Mutating a nanobody against ribosomal protein L7ae

The starting design was a 115-residue nanobody that sat against a largely helical face of 50S ribosomal protein L7ae from a Bacillota bacterium. All structures and outcomes here were computed, and none was checked by experiment.

Target: MKALSLLGFAQASGNLISGYNSCLAALRRRRIELVVLACDASAGTKATFEKAAKGVPVIYMGTKEQLGAAIGKPARAVLCVKDAGMAQAIMKAVNTRKTEAEGNDGRVE

Starting nanobody: QVQLQESGGGLVQAGGSLRLSCAASGSISSSRFDTWYRQAPGKQREWVATMIGDDEPFYASSVEGRFTLSRDNAKNTVYLQMNSLKPEDTAVYYCNLYQGGSSYWGQGTQVTVSS

In silico complex, binder last:
Amino acid sequence: MKALSLLGFAQASGNLISGYNSCLAALRRRRIELVVLACDASAGTKATFEKAAKGVPVIYMGTKEQLGAAIGKPARAVLCVKDAGMAQAIMKAVNTRKTEAEGNDGRVE
Amino acid sequence: QVQLQESGGGLVQAGGSLRLSCAASGSISSSRFDTWYRQAPGKQREWVATMIGDDEPFYASSVEGRFTLSRDNAKNTVYLQMNSLKPEDTAVYYCNLYQGGSSYWGQGTQVTVSS
């Protein structure tokens, strides 16, 4: 919940890129601080972006539909966060949620 | 149409406190993002804190625990309470309101923290 809200803010503030082609191009051409992958992204998409990230943190959260809804768009398998502070806050929010809900993970597959 | 006016900046010794205000005028939605950014000389603008609608605020790690973001809806004013200030907090602080697909900016207020 909290991490999805931060993704919405990152989008609204111009600090988020979404979609397979746009994120792949962004990872090659500019500084990206975080890659977010939907838990239900295809194995091919996951493998592509884990390789392309090259030391940029990669996290998994939500479904493609949840990620899309959080940023006011159709389903999205991958998002890129450009701002370091927002990236850190998002990663913290995901880690805190997992710790508090460890026996009840919200992943869907 | 929305206009923002920051106030409350100034010179303060390290360890001190300041409270910044951002007064909004015009038609203000309850579905909005209220944000503070800062920019030190020669550096890129840095996100500080954001309140999403009426939800609990989020903070950059560099200020968490020291800064508190709040809002008075009756006055359409957002506050940034800055405690335990450090010289690295020196910057121009900008408030931002995002609503209805548009971003609105104040002109900034200088905060200078002396050692």

Numbering runs sequentially along each chain, without an antibody scheme. The nanobody's F33 and T35 (CDR1), W47 (framework) and T50 (CDR2) surrounded target F9. F33 also touched target G8 and A12, while W47 reached target G85, M86 and A89. In CDR2, I52 met target S5, F58 lay against target K2 and L6, and E56 formed a salt bridge with that lysine. Framework E64 paired with target K92, and Y98 in CDR3 rested on target A12.

Each mutant was built from the best design so far, called the reference, and compared with it. All mutations were in the nanobody.

Y98H, in CDR3, ranked higher than the starting design and became the reference. Histidine touched target A12 just as tyrosine had. The smaller ring may have fitted more comfortably, but the contacts alone did not explain the gain.

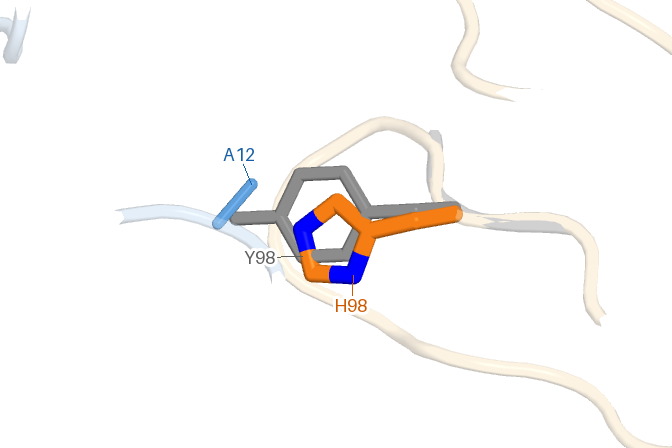
Y98H beside target A12, with the old side chain in gray, the new one in orange and the target residue in blue. These views use one predicted model apiece and draw its polar contacts as dashes; a bond that most other predictions lack is treated as absent in the text.

F58Y, in CDR2, lowered predicted affinity, so F58 stayed. Both rings lay against target K2 and L6. The added hydroxyl found no hydrogen-bond partner on the target, and may have brought a polar penalty with nothing in return.

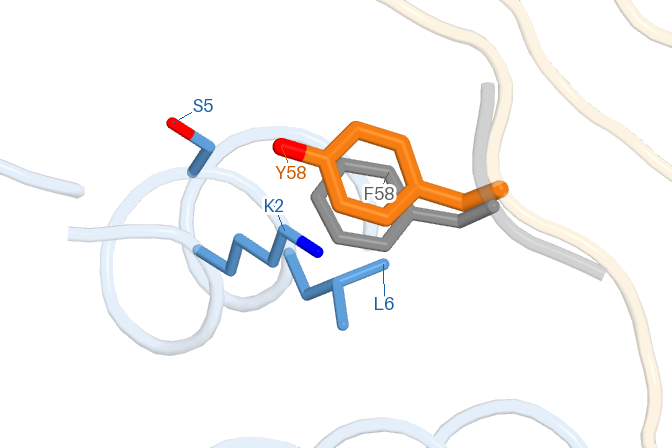
F58Y with target K2, S5 and L6.

The double mutant F33L and T50Y ranked far worse and was dropped. Both original side chains had touched target F9, and the mutant could not be placed reliably on the target. Losing a ring at 33 or adding bulk at 50 could have been responsible, and this mutant could not separate the two.

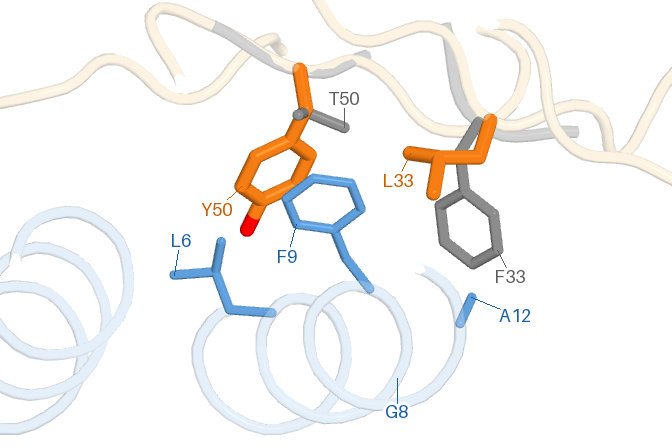
F33L and T50Y laid onto the earlier design's pose, with target L6, G8, F9 and A12.

For F58M, the predicted effect was strongly negative, and the reference stood. Methionine still reached target K2 and L6 and added S5, but nanobody F33 lost target G8, and nanobody S61 lost a hydrogen bond to target Q88. Replacing a rigid ring with a flexible chain seemed to disturb the wider interface.

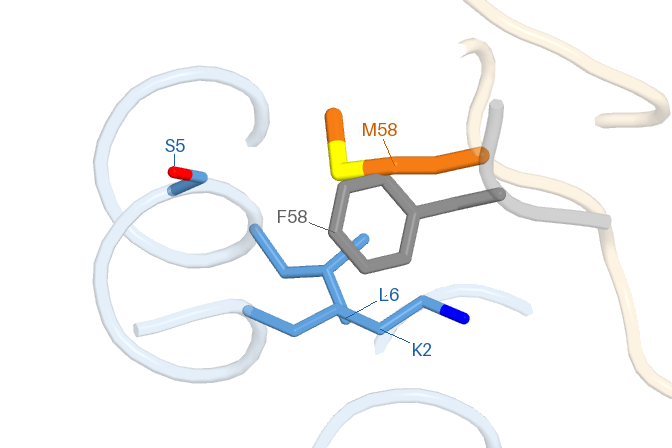
F58M beside target K2, S5 and L6.

F33Y raised predicted affinity and joined H98 in the reference. The ring kept its contacts with target G8, F9 and A12, and the residue gained a hydrogen bond to the G8 backbone. Glycine leaves its backbone relatively accessible, which plausibly gave the new hydroxyl a partner at no cost to packing.

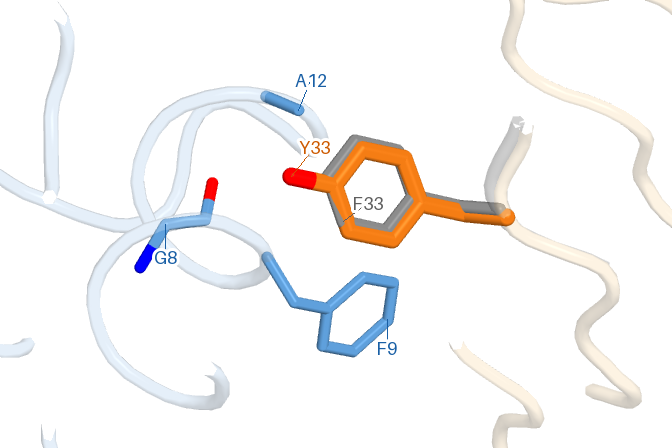
F33Y with target G8, F9 and A12.

Y33L ranked far lower and was discarded. Tyrosine had supplied both the hydrogen bond and a broad face against target G8, F9 and A12, whereas leucine gave no dependable binding pose. Hydrophobicity alone was apparently insufficient here.

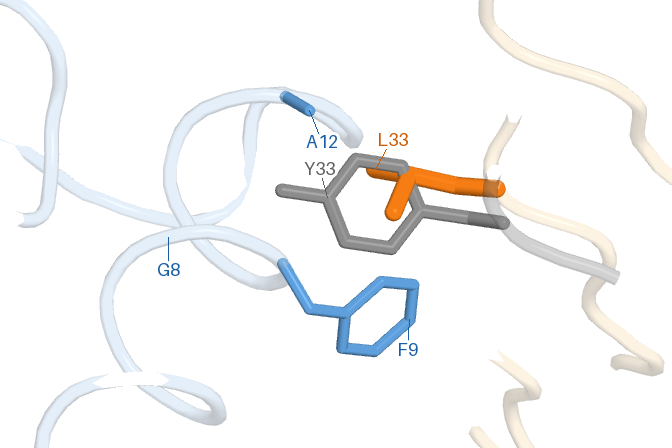
Y33L near target G8, F9 and A12.

With T50M, predicted affinity was much lower, so threonine stayed. T50 had sat against target F9, and the methionine mutant had no convincing placement. A longer chain may have crowded the space around that ring.

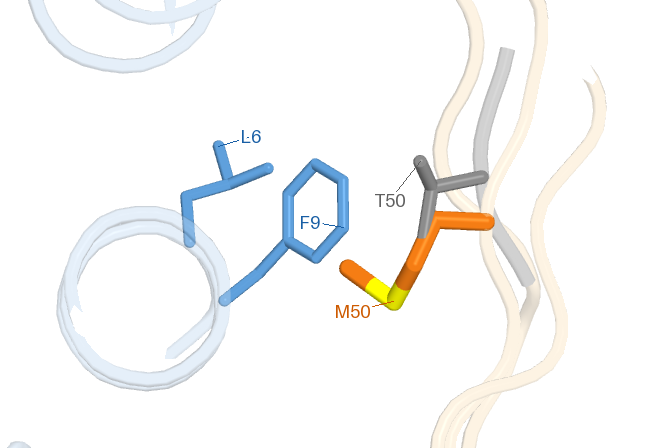
T50M with target L6 and F9.

T50I ranked far worse and was also left behind. Isoleucine keeps threonine's branching but is larger and lacks the hydroxyl. No trustworthy pose remained to compare with the old contact on target F9, so either size or polarity could have mattered.

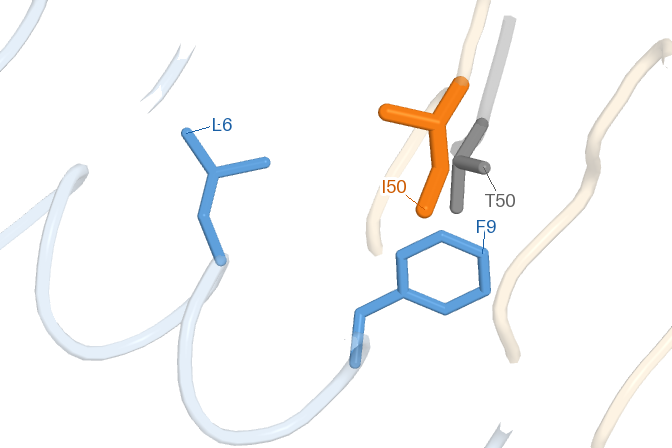
T50I beside target L6 and F9.

The predicted effect of T35K, in CDR1, was strongly negative, and T35 was retained. Threonine had bordered target F9, while lysine left the docking uncertain. A long, charged side chain was probably hard to bury beside that aromatic ring.

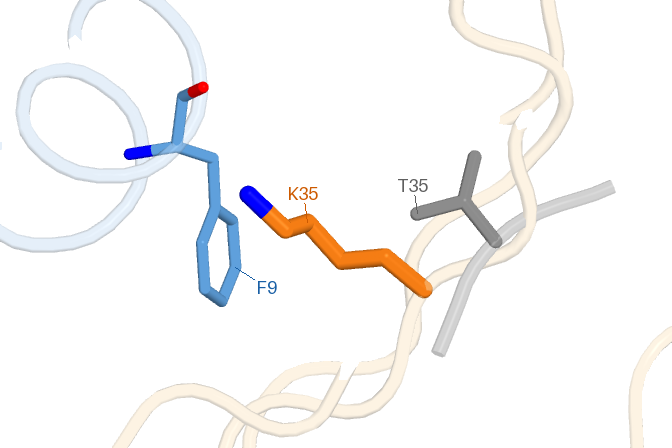
T35K next to target F9.

S102V, in CDR3, left the ranking about the same and was not kept. Neither serine nor valine made a lasting contact with the target, consistent with a position outside the interface.

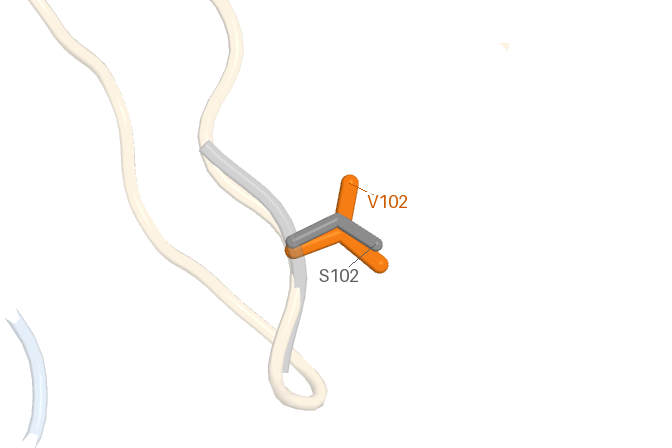
S102V, with no target residue close enough to be drawn.

T50P sharply reduced predicted affinity and was rejected. Where threonine had touched target F9, the proline mutant gave no reliable arrangement to inspect. Proline restricts the backbone and removes its amide hydrogen, so it may have distorted the strand supporting this site.

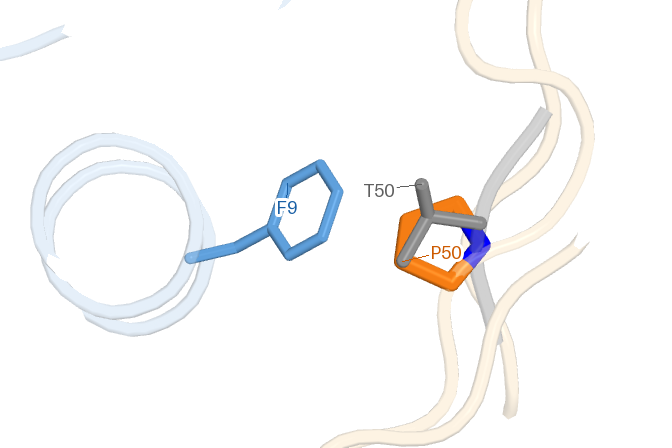
T50P with target F9.

For D54S, in CDR2, the predicted effect was roughly neutral, leaving the reference unchanged. Neither residue engaged the target consistently, which suggested that the negative charge contributed little there.

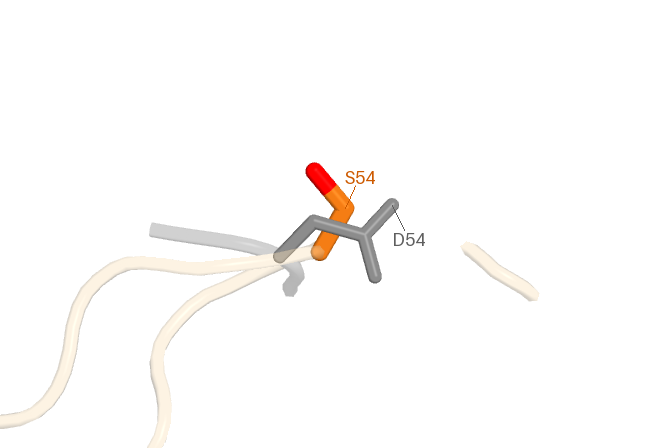
D54S, with no target residue near enough to show.

S31I in CDR1 and H98I in CDR3 together ranked higher, and both entered the reference. Position 31 had no persistent target contact before or after. I98 kept the contact with target A12 and extended it to S13. That made the nonpolar side chain at 98 the likelier contributor, although neither mutation was tested alone.

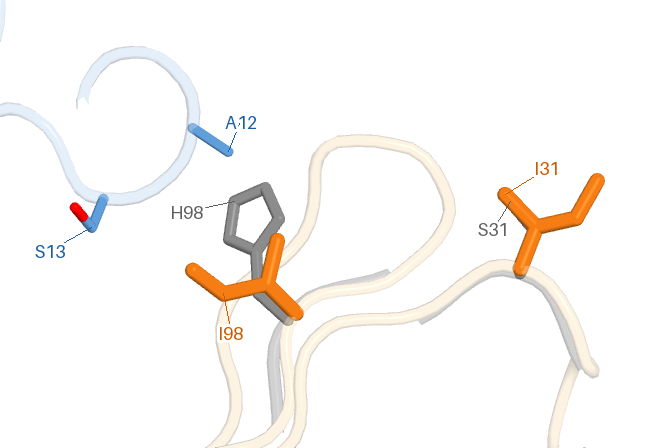
H98I and S31I with target A12 and S13.

I98E lowered predicted affinity, so isoleucine remained. Glutamate did not maintain the contacts with target A12 and S13, and nanobody Y33 lost its packing against target G8. This small, uncharged patch presumably offered a carboxylate little reason to leave the solvent.

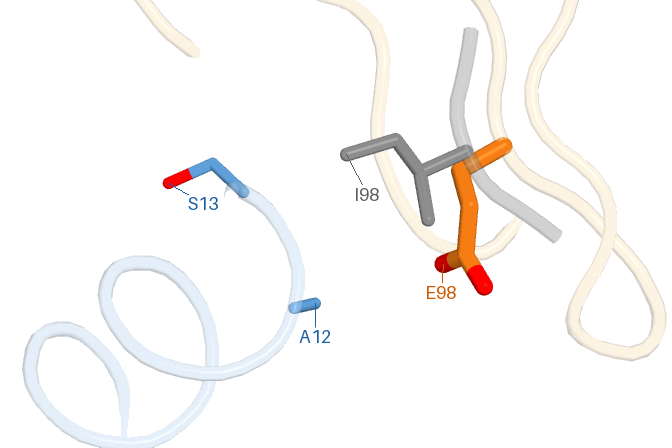
I98E beside target A12 and S13.

Y33L, now made in the reference carrying I31 and I98, again ranked far lower and was dropped. Tyrosine had still covered target G8, F9 and A12 in this reference, though without the earlier hydrogen bond, and leucine again left the pose unresolved. That pointed to the aromatic ring itself as the important feature.

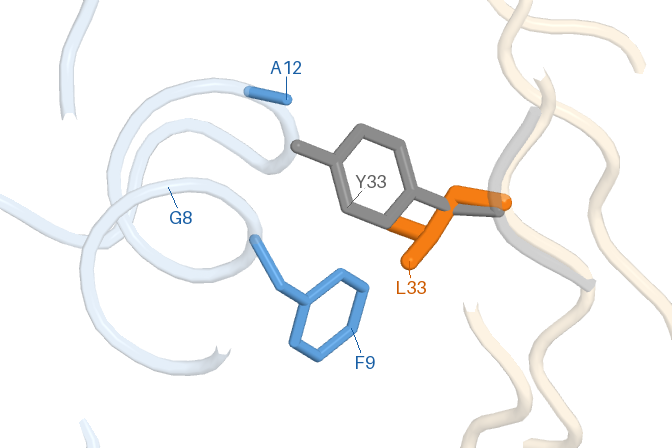
Y33L laid onto the earlier design's pose, with target G8, F9 and A12.

T50A had a large negative predicted effect and was not adopted. Alanine still touched target F9, nanobody I52 gained a contact with that ring, and nanobody E56 recovered a salt bridge to target K2 that the reference lacked. These contacts did not explain the drop. Since smaller and larger replacements both fared badly, threonine's particular shape and hydroxyl may have been needed together.

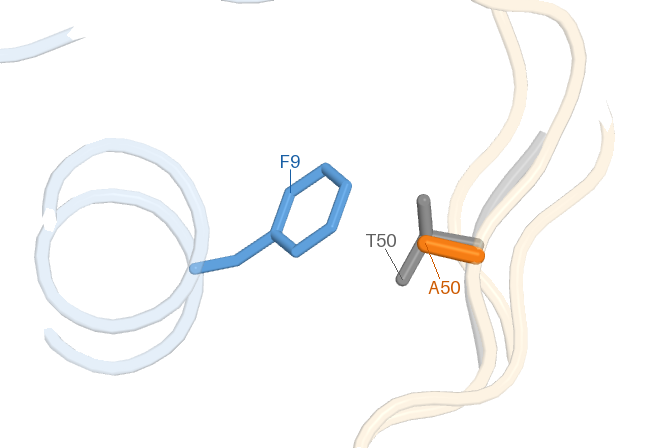
T50A next to target F9.

Predicted affinity was essentially unchanged by F58W, and F58 stayed. Tryptophan kept target K2 and L6 and also reached A3, A89 and A93. The site evidently had room for a larger aromatic group, but touching more residues brought no clear advantage.

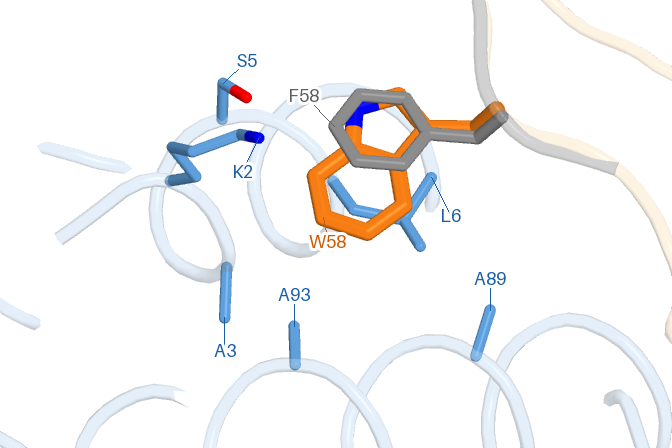
F58W with target K2, A3, S5, L6, A89 and A93.

I52V, in CDR2, ranked about level with the reference and was not carried forward. The shorter valine only grazed target S5, while nanobody F58 picked up a contact with that serine, perhaps making up the difference.

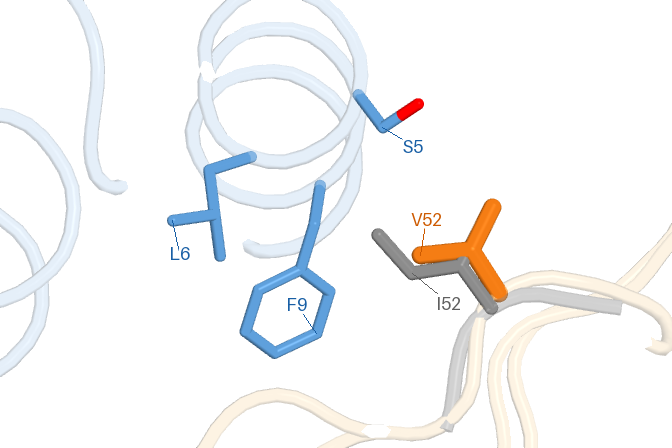
I52V near target S5, L6 and F9.

I98V ranked lower, leaving I98 in place. Valine, one carbon shorter, had no stable hold on target A12 or S13. Nanobody Y33 gained a hydrogen bond to the backbone of target F9 but lost its contact with G8. Position 98 therefore seemed to need sufficient reach as well as suitable chemistry.

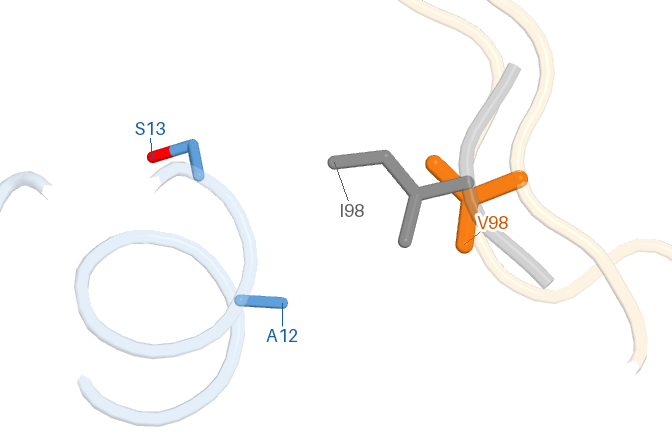
I98V with target A12 and S13.

The best design overall carried S31I, F33Y and Y98I relative to the start, the last reached by way of histidine. It ranked far better than the starting nanobody, and its interface was predicted with confidence.

Final nanobody: QVQLQESGGGLVQAGGSLRLSCAASGSISSIRYDTWYRQAPGKQREWVATMIGDDEPFYASSVEGRFTLSRDNAKNTVYLQMNSLKPEDTAVYYCNLIQGGSSYWGQGTQVTVSS

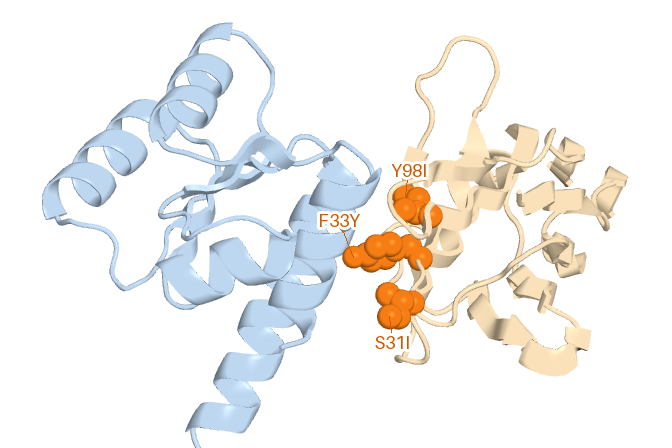
The whole final complex, with the target in pale blue, the nanobody in pale orange and the side chains that differ from the start as orange spheres.

For this target, the predictions favored a binder that enclosed target F9 with Y33, T35, W47 and T50. Position 33 called for an aromatic ring, preferably tyrosine, lying across target G8, F9 and A12. Threonine outranked every replacement tried at 50. Position 98 did best with isoleucine, which was nonpolar and long enough to reach target A12 and S13, while 58 suited phenylalanine or tryptophan against target K2 and L6. Either isoleucine or valine served at 52. Framework W47 and the salt bridge from E64 to target K92 were present in both the starting and final designs, but their importance was never tested by mutation.

The predictions argued against leucine at 33, lysine at 35, any of the tested departures from threonine at 50, methionine or tyrosine at 58, and glutamate or valine at 98. The mutations at 54 and 102, which had no lasting contact with the target, made little difference.